# Mutating a minibinder against a MerR-type helix-turn-helix protein

The target was a protein from Chloroflexota containing a MerR-type helix-turn-helix domain, and the sequence used may represent only one domain of it. Its binding site spanned the N-terminal helices and a neighbouring pair of strands, where arginines lay among aromatic side chains. The binder was a helical miniprotein of 63 residues.

Target sequence: MFISELAKKTGLTVHTIRFYEEEGLLDQRHIRRGTNNYRYYSEEAVERLKLIKQAQATGFTIAELKELAEAYDAGKLSKEQQVVSLRRKVEAIGRHIAELELLQTTLLNKLAQLVQKEVVSARQDDNTD

Starting binder sequence: MTEYERFKAGLKEVVGDMPEEEFKKYYEIFKEKVSEFKEEDPDLDEEDIEMMALEAVVEIVEQ

This is the structural model for those sequences.
Amino acid sequence: MFISELAKKTGLTVHTIRFYEEEGLLDQRHIRRGTNNYRYYSEEAVERLKLIKQAQATGFTIAELKELAEAYDAGKLSKEQQVVSLRRKVEAIGRHIAELELLQTTLLNKLAQLVQKEVVSARQDDNTD
Amino acid sequence: MTEYERFKAGLKEVVGDMPEEEFKKYYEIFKEKVSEFKEEDPDLDEEDIEMMALEAVVEIVEQ
């Protein structure tokens, strides 16, 4: 398939797919060059990109994904190492959730203060008349 | 290879052979799509723009 269909099937932009390709997250199992030098993508590319998208959404960095993919492809990624990596990511995600909740509370408090100031100003204008 | 030769080989691989006059007709649409995508996203490289334009033509052929 060409890059536009790959983008549609994965819900990624062409820019994002090209970025992942340039970072080395796709290889010759996913991409071939035709005689016209266009890139043709396999169904394996769809599955790889969906996994990359999901892993990034769960907090894996591009560098971490490259390391995991290299270990997996070399047959060096044990189940124990996968469990350790997943537990670490679950814990990191939990900390990030807590940080975002604190940020949300801070912003809600600031919003409430600004709304209260607006109400007081409107009452002062009405009282002048 | 010329832009037309790349286009023709790519379209033929996906949708099959057709008369040369039909390839040339679709090539005019391809060139319009290349211009549109270049204007919408000038930072994409030329190969990516050509492949996106070819895919747009494939969708037209398969309708």

All structures and binding outcomes were computed, and none was measured. Each design was built on and compared with the parent sequence, meaning the best binder up to that point.

## 1. R6G and M51D

The design carrying R6G and M51D was predicted to associate with the target far more readily than the starting binder, and it became the parent sequence.

In binder helix 3, Met51 had rested against target Phe2, Ile3, Tyr38 and Arg39. Asp51 instead formed a salt bridge with Arg39 and a hydrogen bond to its backbone. In helix 1, Arg6 had hydrogen-bonded to target Asn36 and lain against Tyr38, whereas Gly6 only grazed them. Binder Glu13 also traded its salt bridge with target Arg32 for hydrogen bonds to Thr35. A carboxylate suits the target's arginine well, but neither mutation was tested alone.

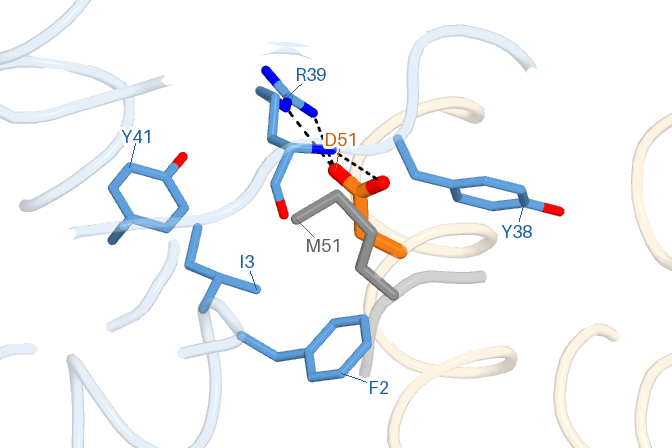
M51D is shown with target Phe2, Ile3, Tyr38 and Arg39, the old side chain in gray, the new one in orange and the target residues in blue. Throughout, dashed lines are the polar contacts of just the one model drawn; some don't hold up in repeat predictions, and the text doesn't count them.

## 2. D48E

With D48E in place, the binder was predicted to bind much worse, and the parent sequence was kept.

Asp48, in helix 3, had formed salt bridges with target Arg18 and Arg39, but the Glu48 design could not be placed reliably on the target. Glutamate keeps the charge and adds a methylene group, so the extra length was the likely problem.

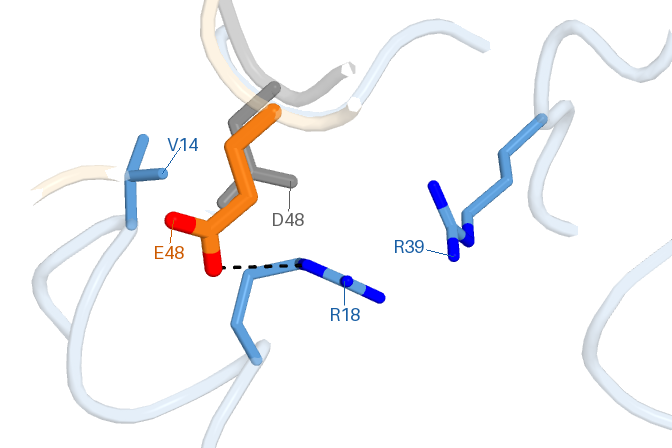
D48E is shown with target Val14, Arg18 and Arg39.

## 3. D41H and E55R

Once D41H and E55R were made, the modelled interaction was severely undermined, and both were discarded.

Binder loop residue Asp41 had hydrogen-bonded to target His15. Glu55, in helix 3, had lain against target Phe2 and hydrogen-bonded to Ser4 and the backbone of Ser4 and Glu5. Arginine might have complemented Glu5, but it cannot accept hydrogen bonds as a carboxylate does. No dependable complex emerged to show which mutation was responsible.

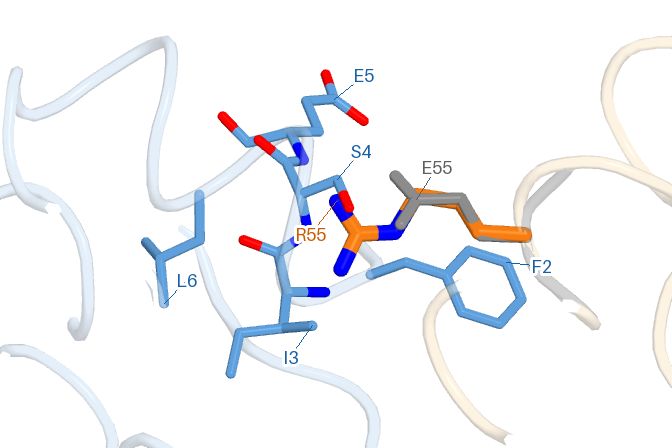
E55R, laid onto the parent's pose, is shown with target Phe2, Ile3, Ser4, Glu5 and Leu6.

## 4. G6K, D48E, D51W and V58W

Together, G6K, D48E, D51W and V58W greatly reduced predicted binding, leaving the parent sequence unchanged.

Tryptophans replaced Asp51, the partner of target Arg39, and Val58, which had touched target Phe2, while lysine added bulk near target Asn36 and Tyr38. The binding mode became uncertain. Because D48E had been damaging alone, little could be inferred about the other mutations.

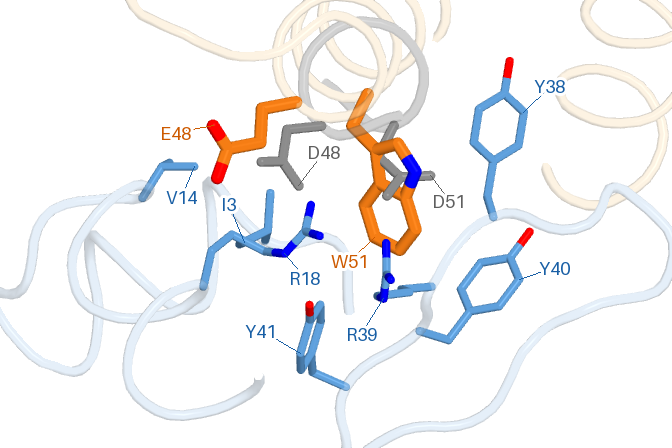
D51W and D48E are shown with target Ile3, Val14, Arg18, Tyr38 and Arg39.

## 5. G6S, A9K, D41S and E47S

With G6S, A9K, D41S and E47S, the target was expected to be held far more weakly, so none was adopted.

Binder Gly6 and Ala9 had made only glancing contacts near target Thr35, Asn36 and Tyr38. Asp41 had hydrogen-bonded to target His15, and Glu47 in helix 3 had paired with target Arg33. Removing these acids plausibly cost attraction to a basic surface, although no reliable complex was available to check this.

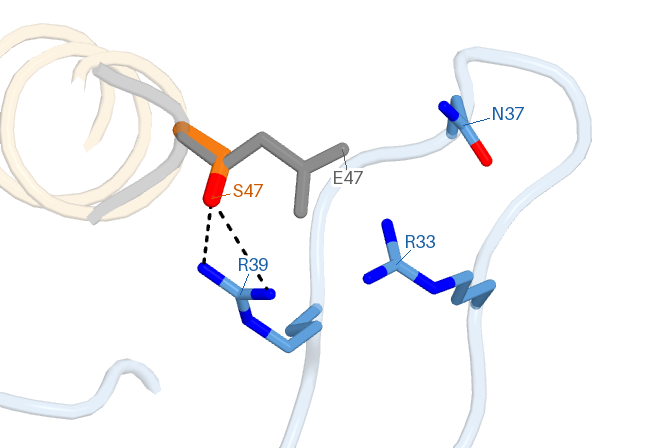
E47S is shown with target Arg33, Asn37 and Arg39.

## 6. F7M

For the F7M design, the computed interface bound far worse, and Phe7 was retained.

This helix 1 residue had only brushed target Asn36 and Tyr38, and Met7 still brushed Tyr38. The contacts did not explain so large a loss. The aromatic ring may have supported the binder's own fold.

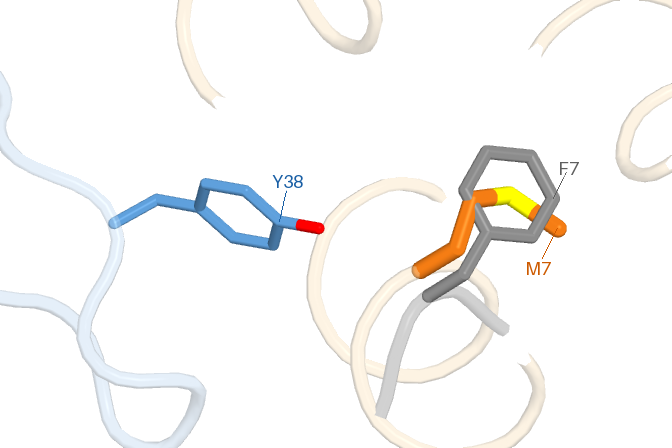
F7M is shown with target Tyr38.

## 7. M1P, E3K, F30M and E55H

The design combining M1P, E3K, F30M and E55H was predicted to associate more readily, and it became the parent sequence.

Binder Pro1 and Lys3 made no lasting target contact, and Met30 in helix 2 grazed target Tyr38 as Phe30 had. The clearest change was at position 55, where glutamate had sat close to the like-charged target Glu5. His55 lay against Phe2 and Glu5 and kept a hydrogen bond to Ser4, though not those to the backbone. Relief of charge repulsion may have helped, but E55H was not isolated.

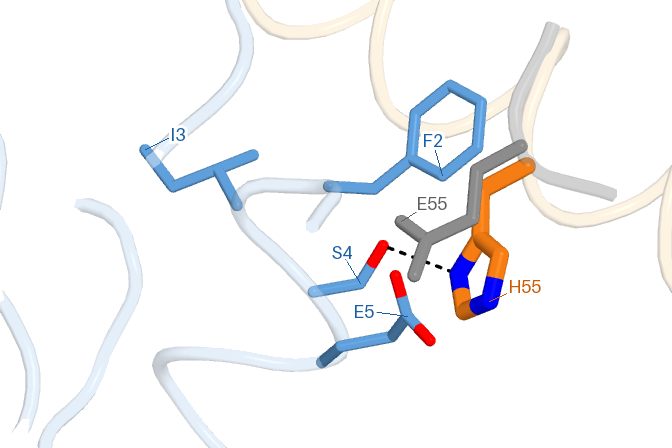
E55H is shown with target Phe2, Ile3, Ser4 and Glu5.

## 8. V14I, E47R, D48N and D51Q

With V14I, E47R, D48N and D51Q in place, predicted binding was much worse, and the set was dropped.

Binder Glu47, Asp48 and Asp51 had together engaged target Arg18, Arg33 and Arg39, while binder Val14 in helix 1 had nestled against target Phe2 and Tyr40. No credible placement was found for the new design. Neutralising the aspartates while pointing an arginine at other arginines probably spoiled the charge match, and the larger Ile14 may have contributed.

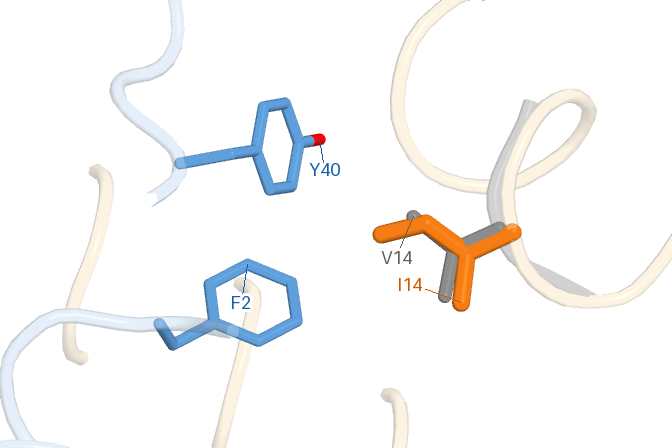
V14I, laid onto the parent's pose, is shown with target Phe2 and Tyr40.

## 9. E13A

Once E13A was made, the predicted interaction weakened sharply, so Glu13 was kept.

From helix 1, Glu13 had lain along target Gly34 and Thr35, hydrogen-bonding to the backbone and side chain of Thr35 and to Tyr40. Alanine has neither the reach nor the polar atoms for this, and the complex was no longer well defined. The result suggested that Glu13 anchored the binder to the target's strands.

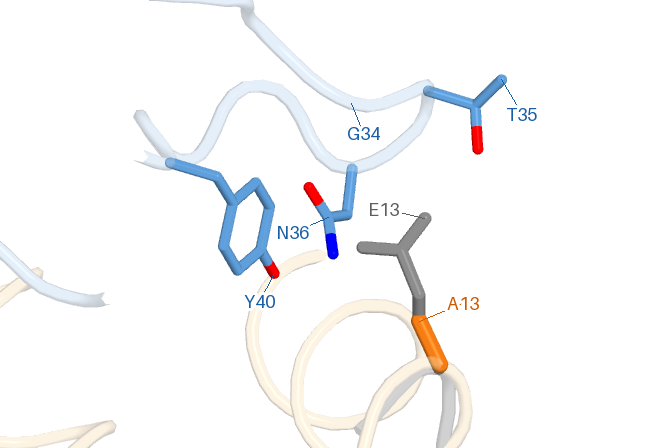
E13A is shown with target Gly34, Thr35, Asn36 and Tyr40.

## 10. L44H and M52F

L44H and M52F together caused a large drop in predicted binding and were not carried forward.

Binder Leu44, in the loop before helix 3, had covered target Val14 and His15, and Met52 in that helix had also touched target Val14. The design had no trustworthy bound arrangement. Rigid rings, one of them polar, may have fitted this patch less well than aliphatic chains.

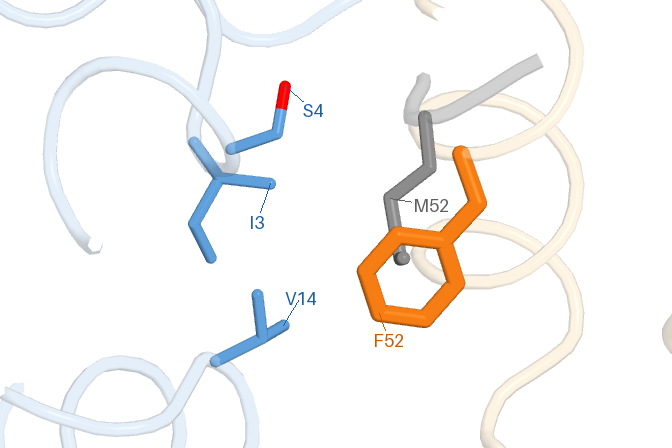
M52F is shown with target Ile3, Ser4 and Val14.

## 11. E13N, E47K, E50V and L54I

With E13N, E47K, E50V and L54I, the binder was expected to hold the target far more weakly, and the parent sequence stood.

Asn13 shortened the side chain that had reached target Thr35, and Lys47 reversed a charge paired with target Arg33 and Arg39. In helix 3, β-branched residues replaced Glu50, which had skimmed target Tyr38, and Leu54, which had rested on Phe2 and Tyr38. Any of these could have contributed, and the complex was too uncertain to separate them.

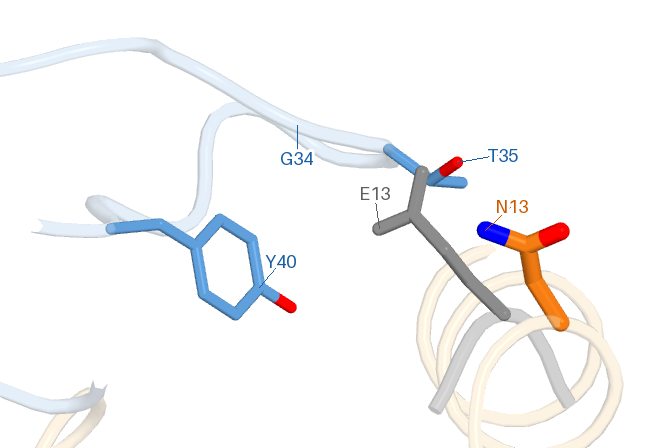
E13N, laid onto the parent's pose, is shown with target Gly34, Thr35 and Tyr40.

## 12. E13Y and D51Q

For the design with E13Y and D51Q, the modelled interface bound much worse, and neither mutation was kept.

Binder Tyr13 leaned on target Tyr40 but lost the hydrogen bonds that Glu13 had made to it and to Thr35. Gln51 lay against target Tyr38 and Arg39 and still bonded to the Arg39 backbone, but could not form the salt bridge. The new packing apparently did not compensate for the lost polar interactions.

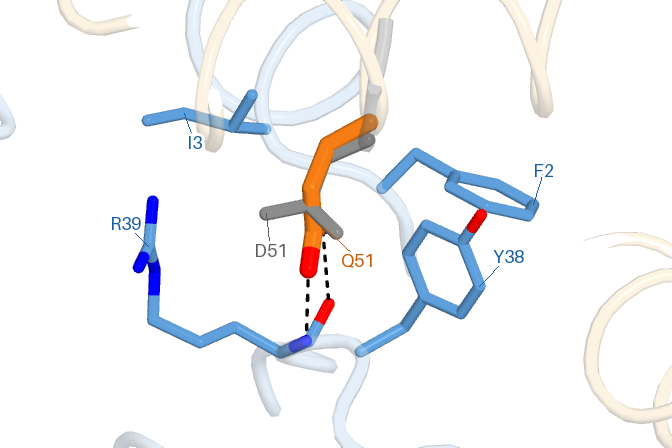
D51Q is shown with target Phe2, Ile3, Tyr38 and Arg39.

## 13. G6R and H55E

The design with G6R and H55E, both reversions to starting residues, was predicted to associate less readily and was set aside.

Binder Arg6 again hydrogen-bonded to target Asn36 and lay against Tyr38. Glu55 regained its bonds to the backbone of target Ser4 and Glu5, and binder Glu47 added one to target Asn37. These gains did not explain the decline. Returning an acid to the vicinity of Glu5, or an arginine to a basic face, may have outweighed them.

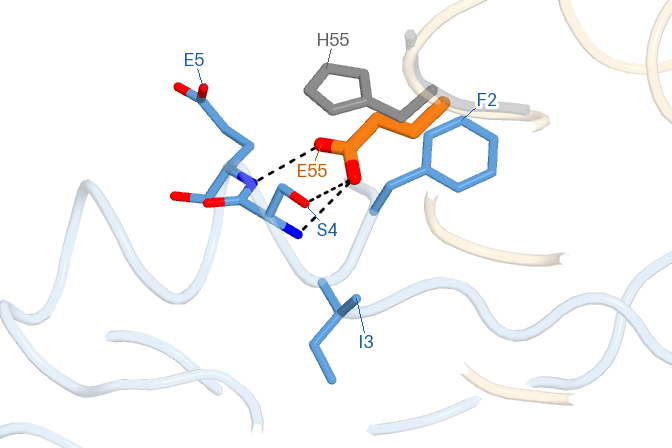
H55E is shown with target Phe2, Ile3, Ser4 and Glu5.

## 14. D48A

With D48A in place, the binder was predicted to bind better, and this design became the parent sequence.

Ala48 still touched target Arg18 but gave up the contact with target Val14 and the salt bridges to Arg18 and Arg39. Binder Glu13 also lost its hydrogen bond to target Tyr40. Contacts alone therefore did not account for the gain. Together with D48E, the result suggested a tight spot where small size mattered more than charge. Alanine also favours helices, and binder Asp45, Glu47 and Asp51 remained to pair with the arginines.

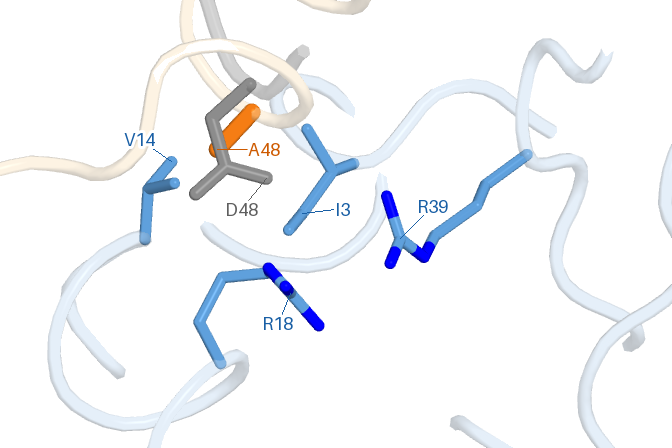
D48A is shown with target Ile3, Val14, Arg18 and Arg39.

## 15. D41F and H55F

Once D41F and H55F were made, the computed interaction was strongly undermined, and both were rejected.

Binder Phe41 lost the hydrogen bond to target His15 and found no stable replacement. Phe55 lay against target Phe2, Ser4 and Glu5 as histidine had, although a purely nonpolar ring may suit the latter two less well. Binder Glu13 also lost contact with target Gly34, and Val58 with Phe2, suggesting a wider loosening.

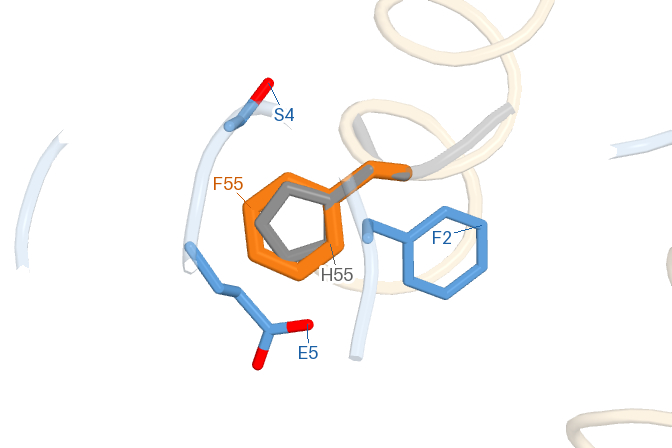
H55F is shown with target Phe2, Ser4 and Glu5.

## 16. G6L, G10N, L44Q and H55V

Introducing G6L, G10N, L44Q and H55V greatly reduced predicted binding, so the parent sequence remained.

Binder Gly6 and Gly10 had passed lightly over the target surface around Tyr38, where larger residues might crowd helix 1. Gln44 put a polar group where leucine had covered target Val14, and Val55 removed the ring beside target Phe2. Without a reliable model of the complex, these explanations stayed tentative.

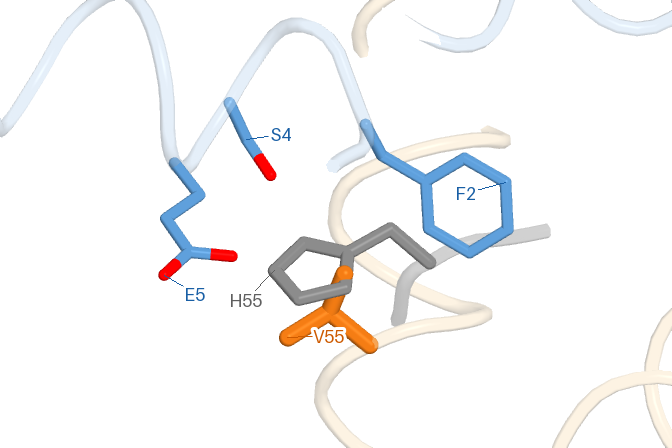
H55V is shown with target Phe2, Ser4 and Glu5.

## 17. M52K

With M52K, the target was expected to be held more weakly, and Met52 was retained.

Lys52 touched target Val14 as methionine had, but binder Glu47 lost its salt bridge with target Arg33. A positive charge was probably a poor match for a nonpolar contact on an arginine-rich face.

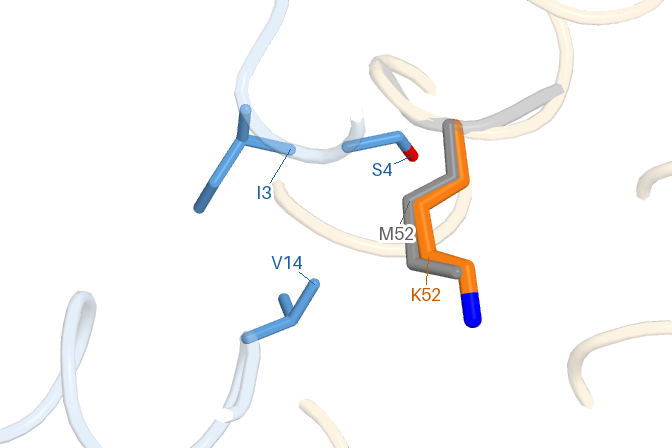
M52K is shown with target Ile3, Ser4 and Val14.

## 18. D41F and D51Q

For the design with D41F and D51Q, predicted binding was far worse, and the parent sequence was kept.

The mutations removed the carboxylates that had engaged target His15 and Arg39, and no convincing complex was obtained. Each had appeared in other designs with large predicted losses, but never alone.

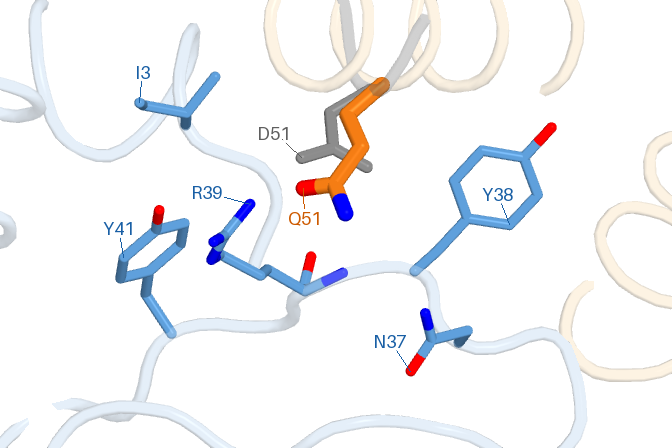
D51Q is shown with target Ile3, Asn37, Tyr38, Arg39 and Tyr41.

## What the target favoured

The best binder was design 14, which carried M1P, E3K, R6G, F30M, D48A, M51D and E55H. It was predicted to bind far better than the starting sequence, and its interface was modelled with confidence.

Final binder sequence: PTKYEGFKAGLKEVVGDMPEEEFKKYYEIMKEKVSEFKEEDPDLDEEAIEDMALHAVVEIVEQ

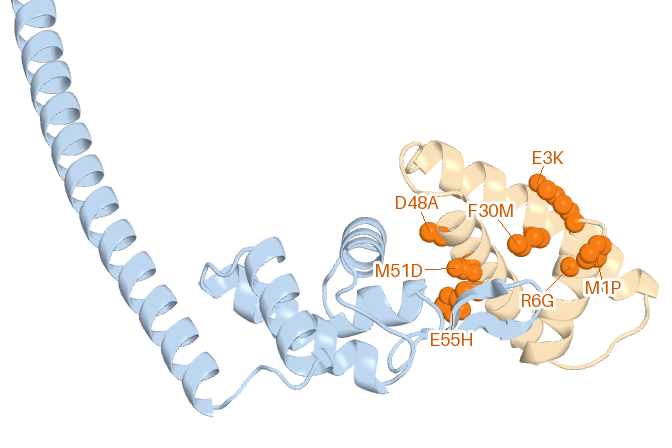
The final complex is shown with the target in pale blue, the binder in pale orange and the side chains that differ from the start as orange spheres.

The predictions favoured well-placed acids on the binder. Glu13 hydrogen-bonded to target Thr35, Asp41 to His15, and salt bridges joined Asp45 to Arg18, Glu47 to Arg33 and Arg39, and Asp51 to Arg39. Of these, only Glu13 was tested by a single mutation, and Asp45 was never varied.

Aliphatic side chains carried the nonpolar contacts. Binder Val14, Leu54 and Val58 gathered around target Phe2 and the nearby tyrosines, while Leu44 and Met52 covered target Val14. The best design also had a small residue at position 48, glycines at 6 and 10, and histidine at 55 beside target Ser4 and Glu5, with only the first of these choices tested alone.

The predictions disfavoured lengthening residue 48, truncating Glu13, replacing Phe7 with methionine and placing lysine at 52. Less directly, they argued against reversing the charge at 47 or removing it at 41 or 51. Extra hydrogen bonds and salt bridges did not in themselves ensure better predicted binding.